User: What is the target, and where does the binder sit?

Reply: It is bacterial phosphoribosyl-AMP cyclohydrolase, an enzyme of histidine biosynthesis. The site spans a helix, a neighbouring strand and nearby loops, including the N terminus.

User: Here are the sequences, each numbered sequentially rather than by an antibody scheme.

Target: MRPDFERNGGLIRVIAQDAVTYEVLMDAFMSEEAFDETMRTGRVVYYSRSRMRIWRKGEESGHVQLVRSIRINCNRDALLILVEQVGLAACHDGYRSCYYREITDDGWKVISERVFDPQVVYGKKGT

Starting nanobody: DVQLQASGGGSVQAGGSLRLSCVASQNLDLFRVIGWYRQVPGSQRERVALILANYILYAGSVEGRFTISRDNAKNSIYLQMNNLKPEDSAVYYCRAAGDNEYWGQGTQVTVSS

Co-folded model of the target and the binder:
């Protein structure tokens, strides 16, 4: 069964979930090209809507997501991928999960600890 | 180094069956993706079937007729091909990939009308 990329204009949503703890780590989009590369390599590949191009998650940081299980939703326009997240963090901001803020009576609160400093990992800005 | 040895090709009448085998020199668990491709002279190799974790993907032209499987104890990948058609005639290559990519030498399948 192949995902239905036509339903939503060439993209499907992907939810990455920790294969051991089942923590939801992130969500993003996948083009048909990104899906084919994911299937070819066993590493999750996304499509960046903001950059309008293939996004090979972890290509620079080494924080790749290795496929352990793939599930498809009932409309065939989204995937739930259980992953082995290499490194401690899925989130570019240095958190294990991109869902590190929770709404409270006092507004949005950070509810987890940063596992790395993004400026150390993703690099020093060019001089 | 990983070696893949493909076998099981041959000639068959349309509607017939063949089973392809590919033996790896290493445990199949070393690879994230395993599968079968095919090539007709003058064309690029096309994906026929692959296994990624619990997910199996077939080319639309072979779905329902071909079945990919694996036997880890024998380090072997199989392609059961049923209800063969002349357009299935090609050289079939097994592939195993993880950090590196490895291909079998190919096995010819010829389907007569």
């Amino acid at each position: 069964m192949r995902p239905d990329f036509e339903r939503n204009g060439g993209l499907i949503r992907v939810i990455a979930q920790d294969a051991v703890t089942y923590e939801v780590l992130m969500d993003a989009f996948m083009s048909e090209e990104a899906f084919d590369e994911t299937m070819r390599t066993g590493r999750v590949v996304y499509y960046s809507r903001s950059r309008m191009r293939i996004w090979r998650k972890g290509e620079e940081s080494g924080h790749v997501q290795l496929v352990r299980s793939i599930r498809i939703n009932c409309n065939r326009d989204a995937l739930l991928i259980l992953v082995e997240q290499v490194g401690l963090a899925a989130c570019h901001d240095g958190y294990r999960s991109c869902y590190y803020r929770e709404i409270t009576d006092d507004g949005w609160k950070v509810i987890s600890e940063r596992v790395f400093d993004p400026q150390v990992v993703y690099g020093k800005k060019g001089t | 180094d990983v070696q893949l040895q493909a076998s099981g090709g041959g000639s068959v009448q349309a509607g017939g069956s063949l089973r392809l085998s590919c033996v790896a020199s290493q445990n199949l668990d070393l690879f994230r993706v395993i599968g079968w491709y095919r090539q007709v002279p003058g064309s690029q190799r096309e994906r026929v079937a692959l296994i990624l974790a619990n997910y199996i993907l077939y080319a639309g032209s072979v779905e329902g007729r071909f079945t990919i499987s694996r036997d880890n104890a024998k380090n072997s990948i199989y392609l059961q091909m049923n209800n063969l058609k002349p357009e299935d005639s090609a050289v079939y290559y097994c592939r195993a990939a993880g950090d590196n990519e490895y291909w079998g030498q190919g096995t010819q399948v010829t389907v007569s009308s």

Reply: All structures and binding outcomes here are computed, not measured. Each variant is compared with its parent, the best design so far.

User: If you tried L52R and L57E in the binder, what outcome would you anticipate?

Reply: A large predicted decline. Both CDR2 leucines rest against target Met39, and Leu52 also reaches Gly42, Val67 and Ile70. The variant has no reliable pose, perhaps because charges suit this greasy patch poorly.

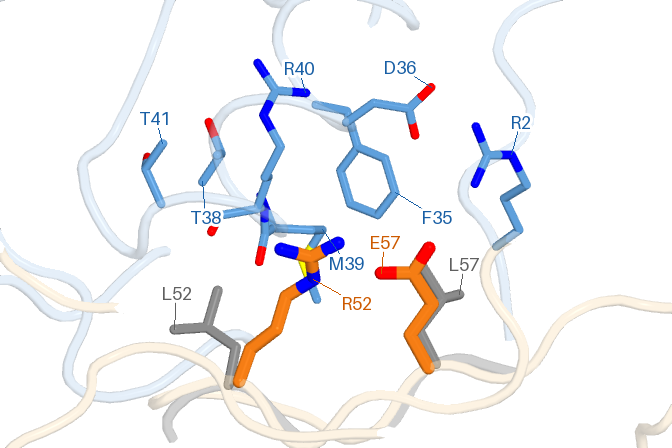
L52R and L57E overlaid on the parent's pose near target Phe35 and Met39, with old side chains gray, new ones orange and target residues blue. Here and below, any dashes link polar atoms that lie close in one sampled model; the discussion ignores those that don't recur across predictions.

User: What happens to binding with L50W and N54I?

Reply: It likely falls sharply. Binder Leu50 touches target Met39, while Asn54 hydrogen-bonds to target Ser69 and the Ile70 backbone. Isoleucine's side chain cannot form those bonds, and tryptophan may be too bulky. No dependable pose emerges.

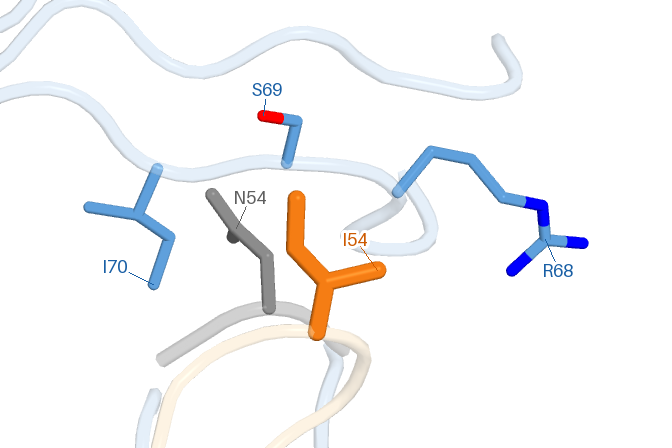
N54I overlaid on the parent's pose beside target Arg68, Ser69 and Ile70.

User: Do L50I and A97G bring stronger binding than the parent's?

Reply: Yes, stronger binding is predicted, and both carry forward. Binder Ile50 meets target Met39 as leucine does, and CDR3 position 97 has no steady contact either way. The contacts don't explain the gain.

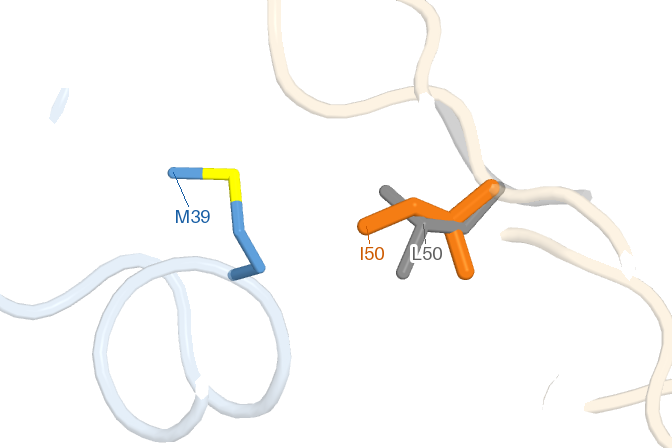
L50I beside target Met39.

User: Does the variant with I50L and Y55R lose affinity?

Reply: Yes, a large loss is predicted, with no credible pose. Binder Tyr55 lies against target Phe35, Met39 and Ile70 and hydrogen-bonds to the Met1 backbone. Since the starting design accommodates Leu50, arginine in that hydrophobic spot is the likelier culprit.

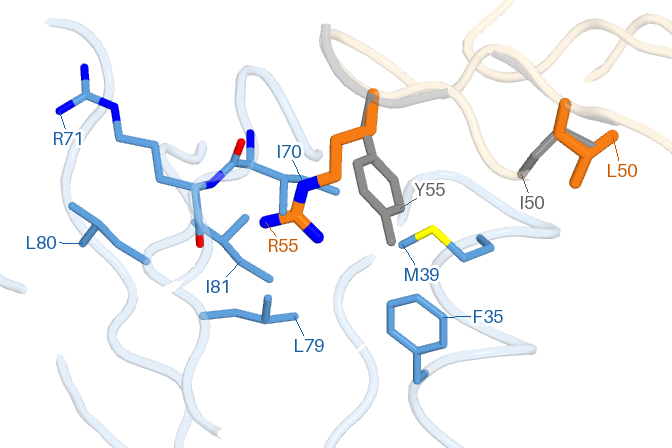
Y55R and I50L overlaid on the parent's pose near target Phe35, Met39 and Ile70.

User: Are V33R and R95E likely to harm binding?

Reply: Yes, likely very harmful. Binder Val33 touches target Thr41, and Arg95 hydrogen-bonds to the backbone of target Arg40. Glutamate cannot donate that bond, and arginine may crowd position 33, though no trustworthy pose shows this.

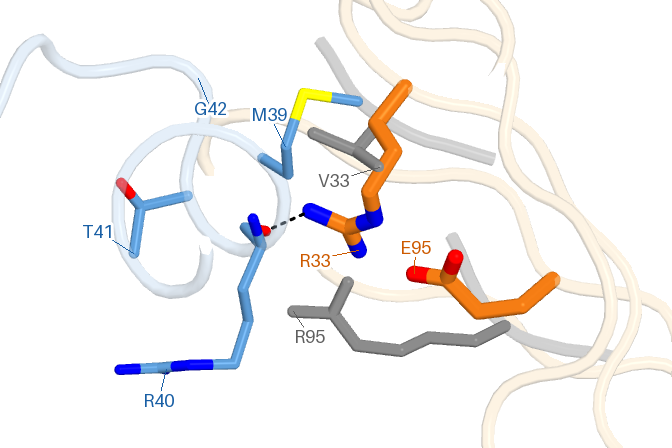
V33R and R95E near target Arg40 and Thr41.

User: What would you anticipate from L30S and V33T?

Reply: A predicted improvement, making this the parent. In CDR1, position 30 has no lasting contact before or after. Position 33 trades target Thr41 for Arg40, and binder Leu52 picks up target Thr38. Threonine's hydroxyl may suit this polar edge, but neither replacement is tested alone.

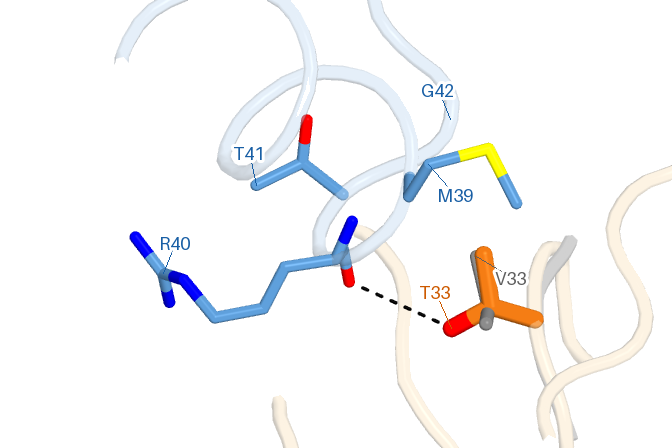
V33T beside target Met39, Arg40 and Thr41.

User: What happens with L52F and D99S?

Reply: Binding likely drops steeply, and the pose becomes uncertain. Binder Leu52 nestles among target Thr38, Met39, Gly42, Val67 and Ile70, where a ring may not fit. Serine also cannot keep binder Asp99's salt bridge to target Arg43.

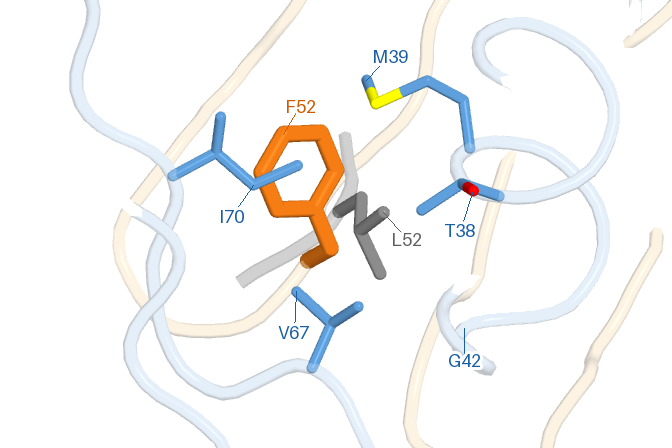
L52F among target Met39, Gly42, Val67 and Ile70.

User: Do I50F and Y55M strengthen binding?

Reply: No, predicted binding weakens greatly, without a convincing pose. Methionine is hydrophobic but lacks binder Tyr55's ring and its hydroxyl for bonding to target Met1. Phenylalanine may also crowd target Met39, which binder Ile50 touches.

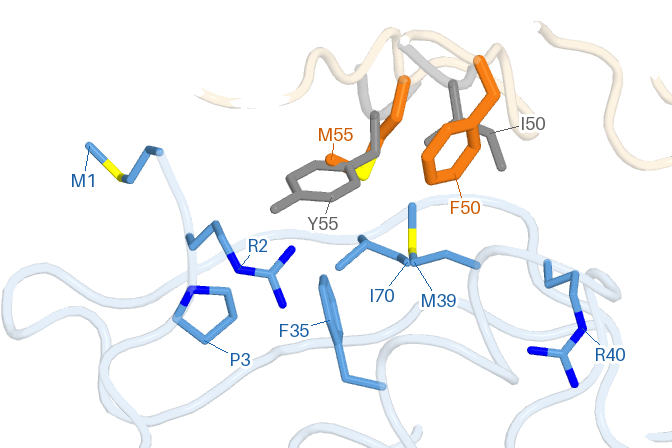
Y55M and I50F near target Phe35, Met39 and Ile70.

User: Does the variant with L57Y and R95Q lose affinity?

Reply: No, it gains a great deal of predicted affinity and becomes the parent. Binder Tyr57 covers target Arg2, Phe35 and Met39, as leucine does, but with a broader face. Binder Gln95 keeps the bond to target Arg40's backbone without putting a positive charge beside it.

In the framework, Tyr37 now meets target Arg40, and Arg47 gains a salt bridge to target Glu32, although binder Leu52 loses target Thr38 and Ile70. Better packing and less repulsion may both contribute.

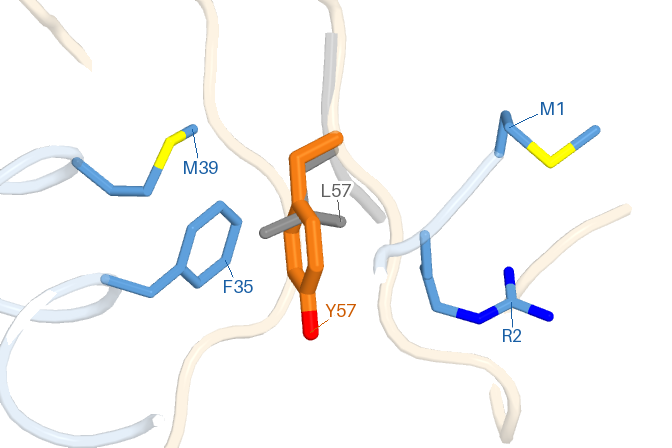
L57Y beside target Arg2, Phe35 and Met39.

User: Are R32Q and G98H likely to be harmful?

Reply: Yes, severely so in the predictions. Binder Arg32 bonds to target Thr41's backbone and touches Leu66, and glutamine gives up both while bonding to target Arg68. Binder His98 adds a backbone bond to target Arg43, which glycine only grazes, but binder Arg47 loses its bridge to target Glu32. The new bonds apparently don't compensate.

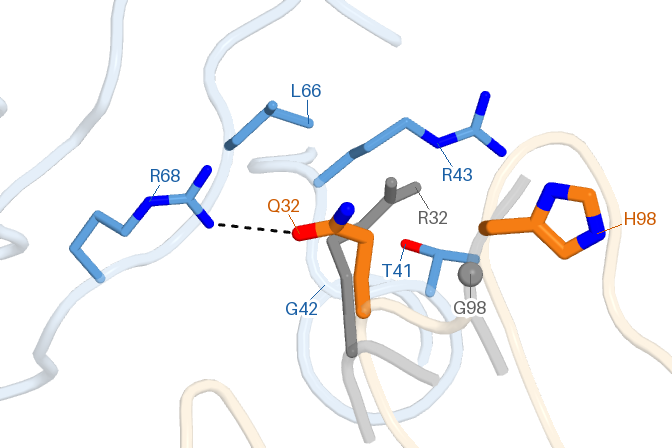
R32Q and G98H near target Thr41, Arg43, Leu66 and Arg68.

User: What outcome would you anticipate for Y55F and G97E?

Reply: A large predicted decline. Binder Phe55 loses target Met1, Phe35 and Met39, lying against Ser69 and Ile70. Binder Glu97 presses on target Thr41, which glycine merely brushes, and Thr33 loses a bond to target Met39's backbone. The hydroxyl may anchor the ring, though Glu97 could also disturb the fit.

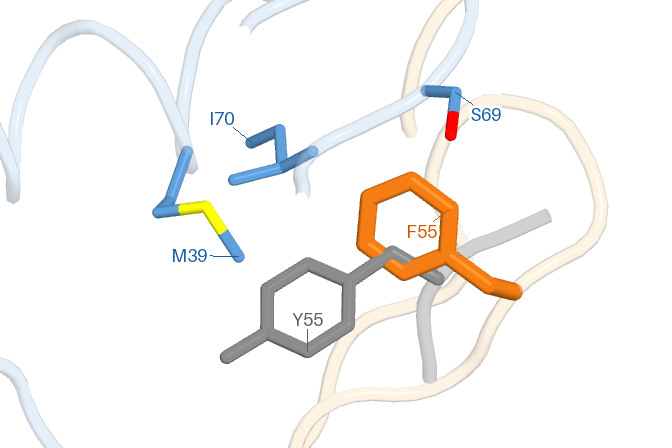
Y55F near target Met39, Ser69 and Ile70, with the parent overlaid on the new pose.

User: What happens to binding with I50W and Y55G?

Reply: It likely goes far down. Binder Trp50 still touches target Met39, but Gly55 holds none of tyrosine's contacts. Binder Thr33, Tyr37 and Arg47 lose interactions too, suggesting a wider loosening.

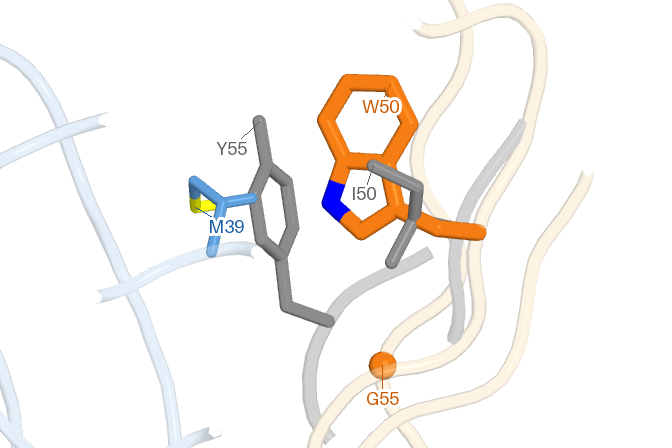
Y55G and I50W near target Met39, with the parent overlaid on the new pose.

User: Do I50W and G98S give stronger binding than the parent's?

Reply: No, much weaker binding is expected, with no reliable pose. Binder Tyr55 is retained here, so suspicion falls on tryptophan crowding target Met39, or on serine where binder Gly98 skims target Arg40, Thr41 and Arg43.

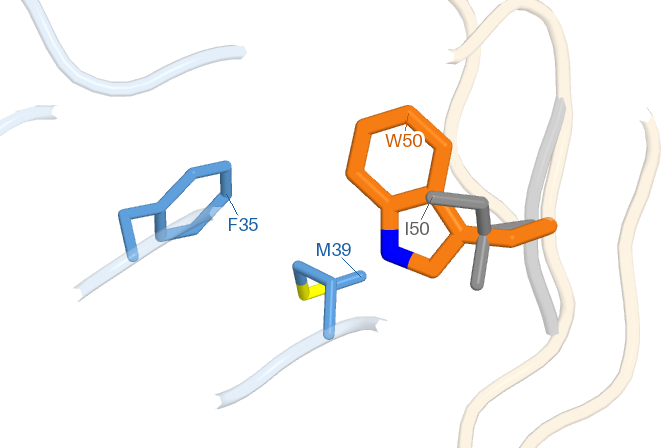
I50W overlaid on the parent's pose beside target Phe35 and Met39.

User: Does the variant with N54Y and D99Q lose affinity?

Reply: Yes, predicted affinity falls a long way. Binder Tyr54 forfeits asparagine's bonds to target Ser69 and Ile70 and only grazes Arg68. Binder Gln99 sits closer against target Arg43, but the pose shifts and binder Arg32 loses its bond to target Thr41. Asparagine probably helps hold CDR2 on the strand.

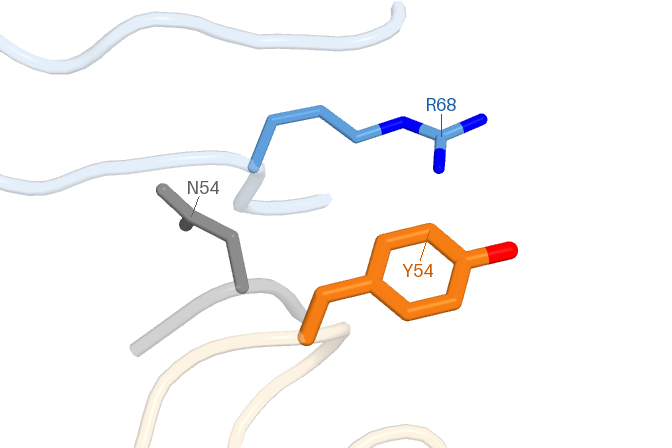
N54Y near target Arg68, with the parent overlaid on the new pose.

User: Are Y57H and Q95E likely to hurt?

Reply: Yes, likely badly, and no pose is dependable. Histidine offers target Phe35 and Met39 a smaller, more polar ring than binder Tyr57. Glutamate might attract target Arg40, but cannot donate binder Gln95's bond to its backbone.

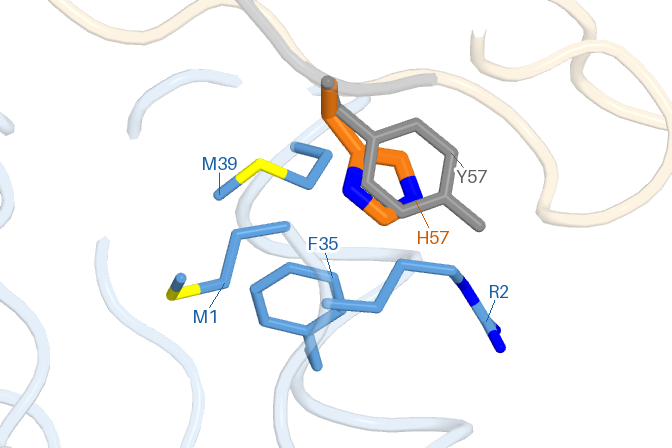
Y57H beside target Arg2, Phe35 and Met39.

User: What would you anticipate from N54H and E101K?

Reply: A steep predicted decline, with the pose unresolved. Histidine may not reproduce binder Asn54's bonds to the target strand. Lysine replaces binder Glu101's salt bridge to target Arg40 with probable repulsion.

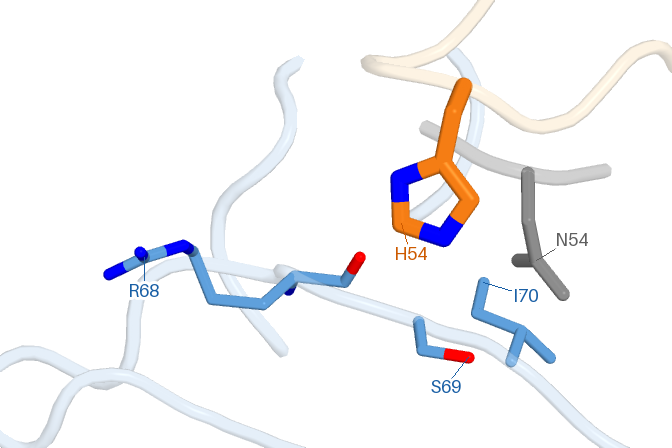
N54H beside target Arg68, Ser69 and Ile70.

User: Which design is best overall?

Reply: The one carrying L30S, V33T, L50I, L57Y, R95Q and A97G. Its predicted binding is far better than the start's, and its interface is modelled with confidence.

Final sequence: DVQLQASGGGSVQAGGSLRLSCVASQNLDSFRTIGWYRQVPGSQRERVAIILANYIYYAGSVEGRFTISRDNAKNSIYLQMNNLKPEDSAVYYCQAGGDNEYWGQGTQVTVSS

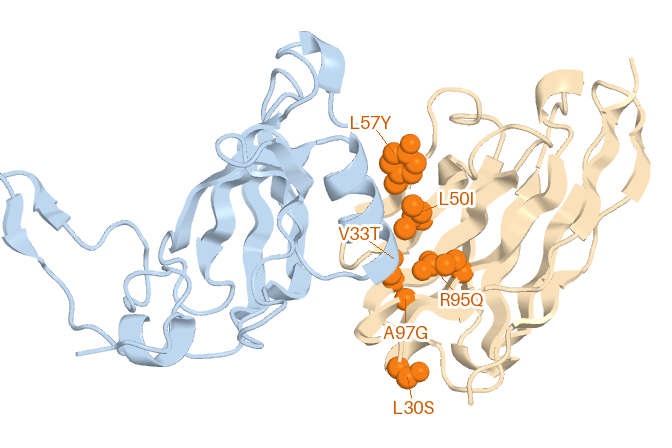
The final complex, with the target pale blue, the binder pale orange and side chains differing from the start as orange spheres.

User: What does this target want from a binder?

Reply: The predictions favor hydrophobic cover for target Phe35 and Met39, supplied by binder Ile50, Leu52, Tyr55 and Tyr57. They also favor hydrogen bonds to the target backbone: binder Asn54 to Ile70, Tyr55 to Met1, Arg32 to Thr41, Thr33 to Met39 and neutral Gln95 to Arg40. Around these, binder Arg47 pairs with target Glu32 and Asp36, binder Glu63 with target Arg2, and binder Glu101 with target Arg40.

They disfavor rings at binder positions 50 and 52, charges in the hydrophobic patch, replacing Asn54 or Tyr55, glutamate at 95 and lysine at 101. Because every variant pairs replacements, these preferences for individual positions remain inferences.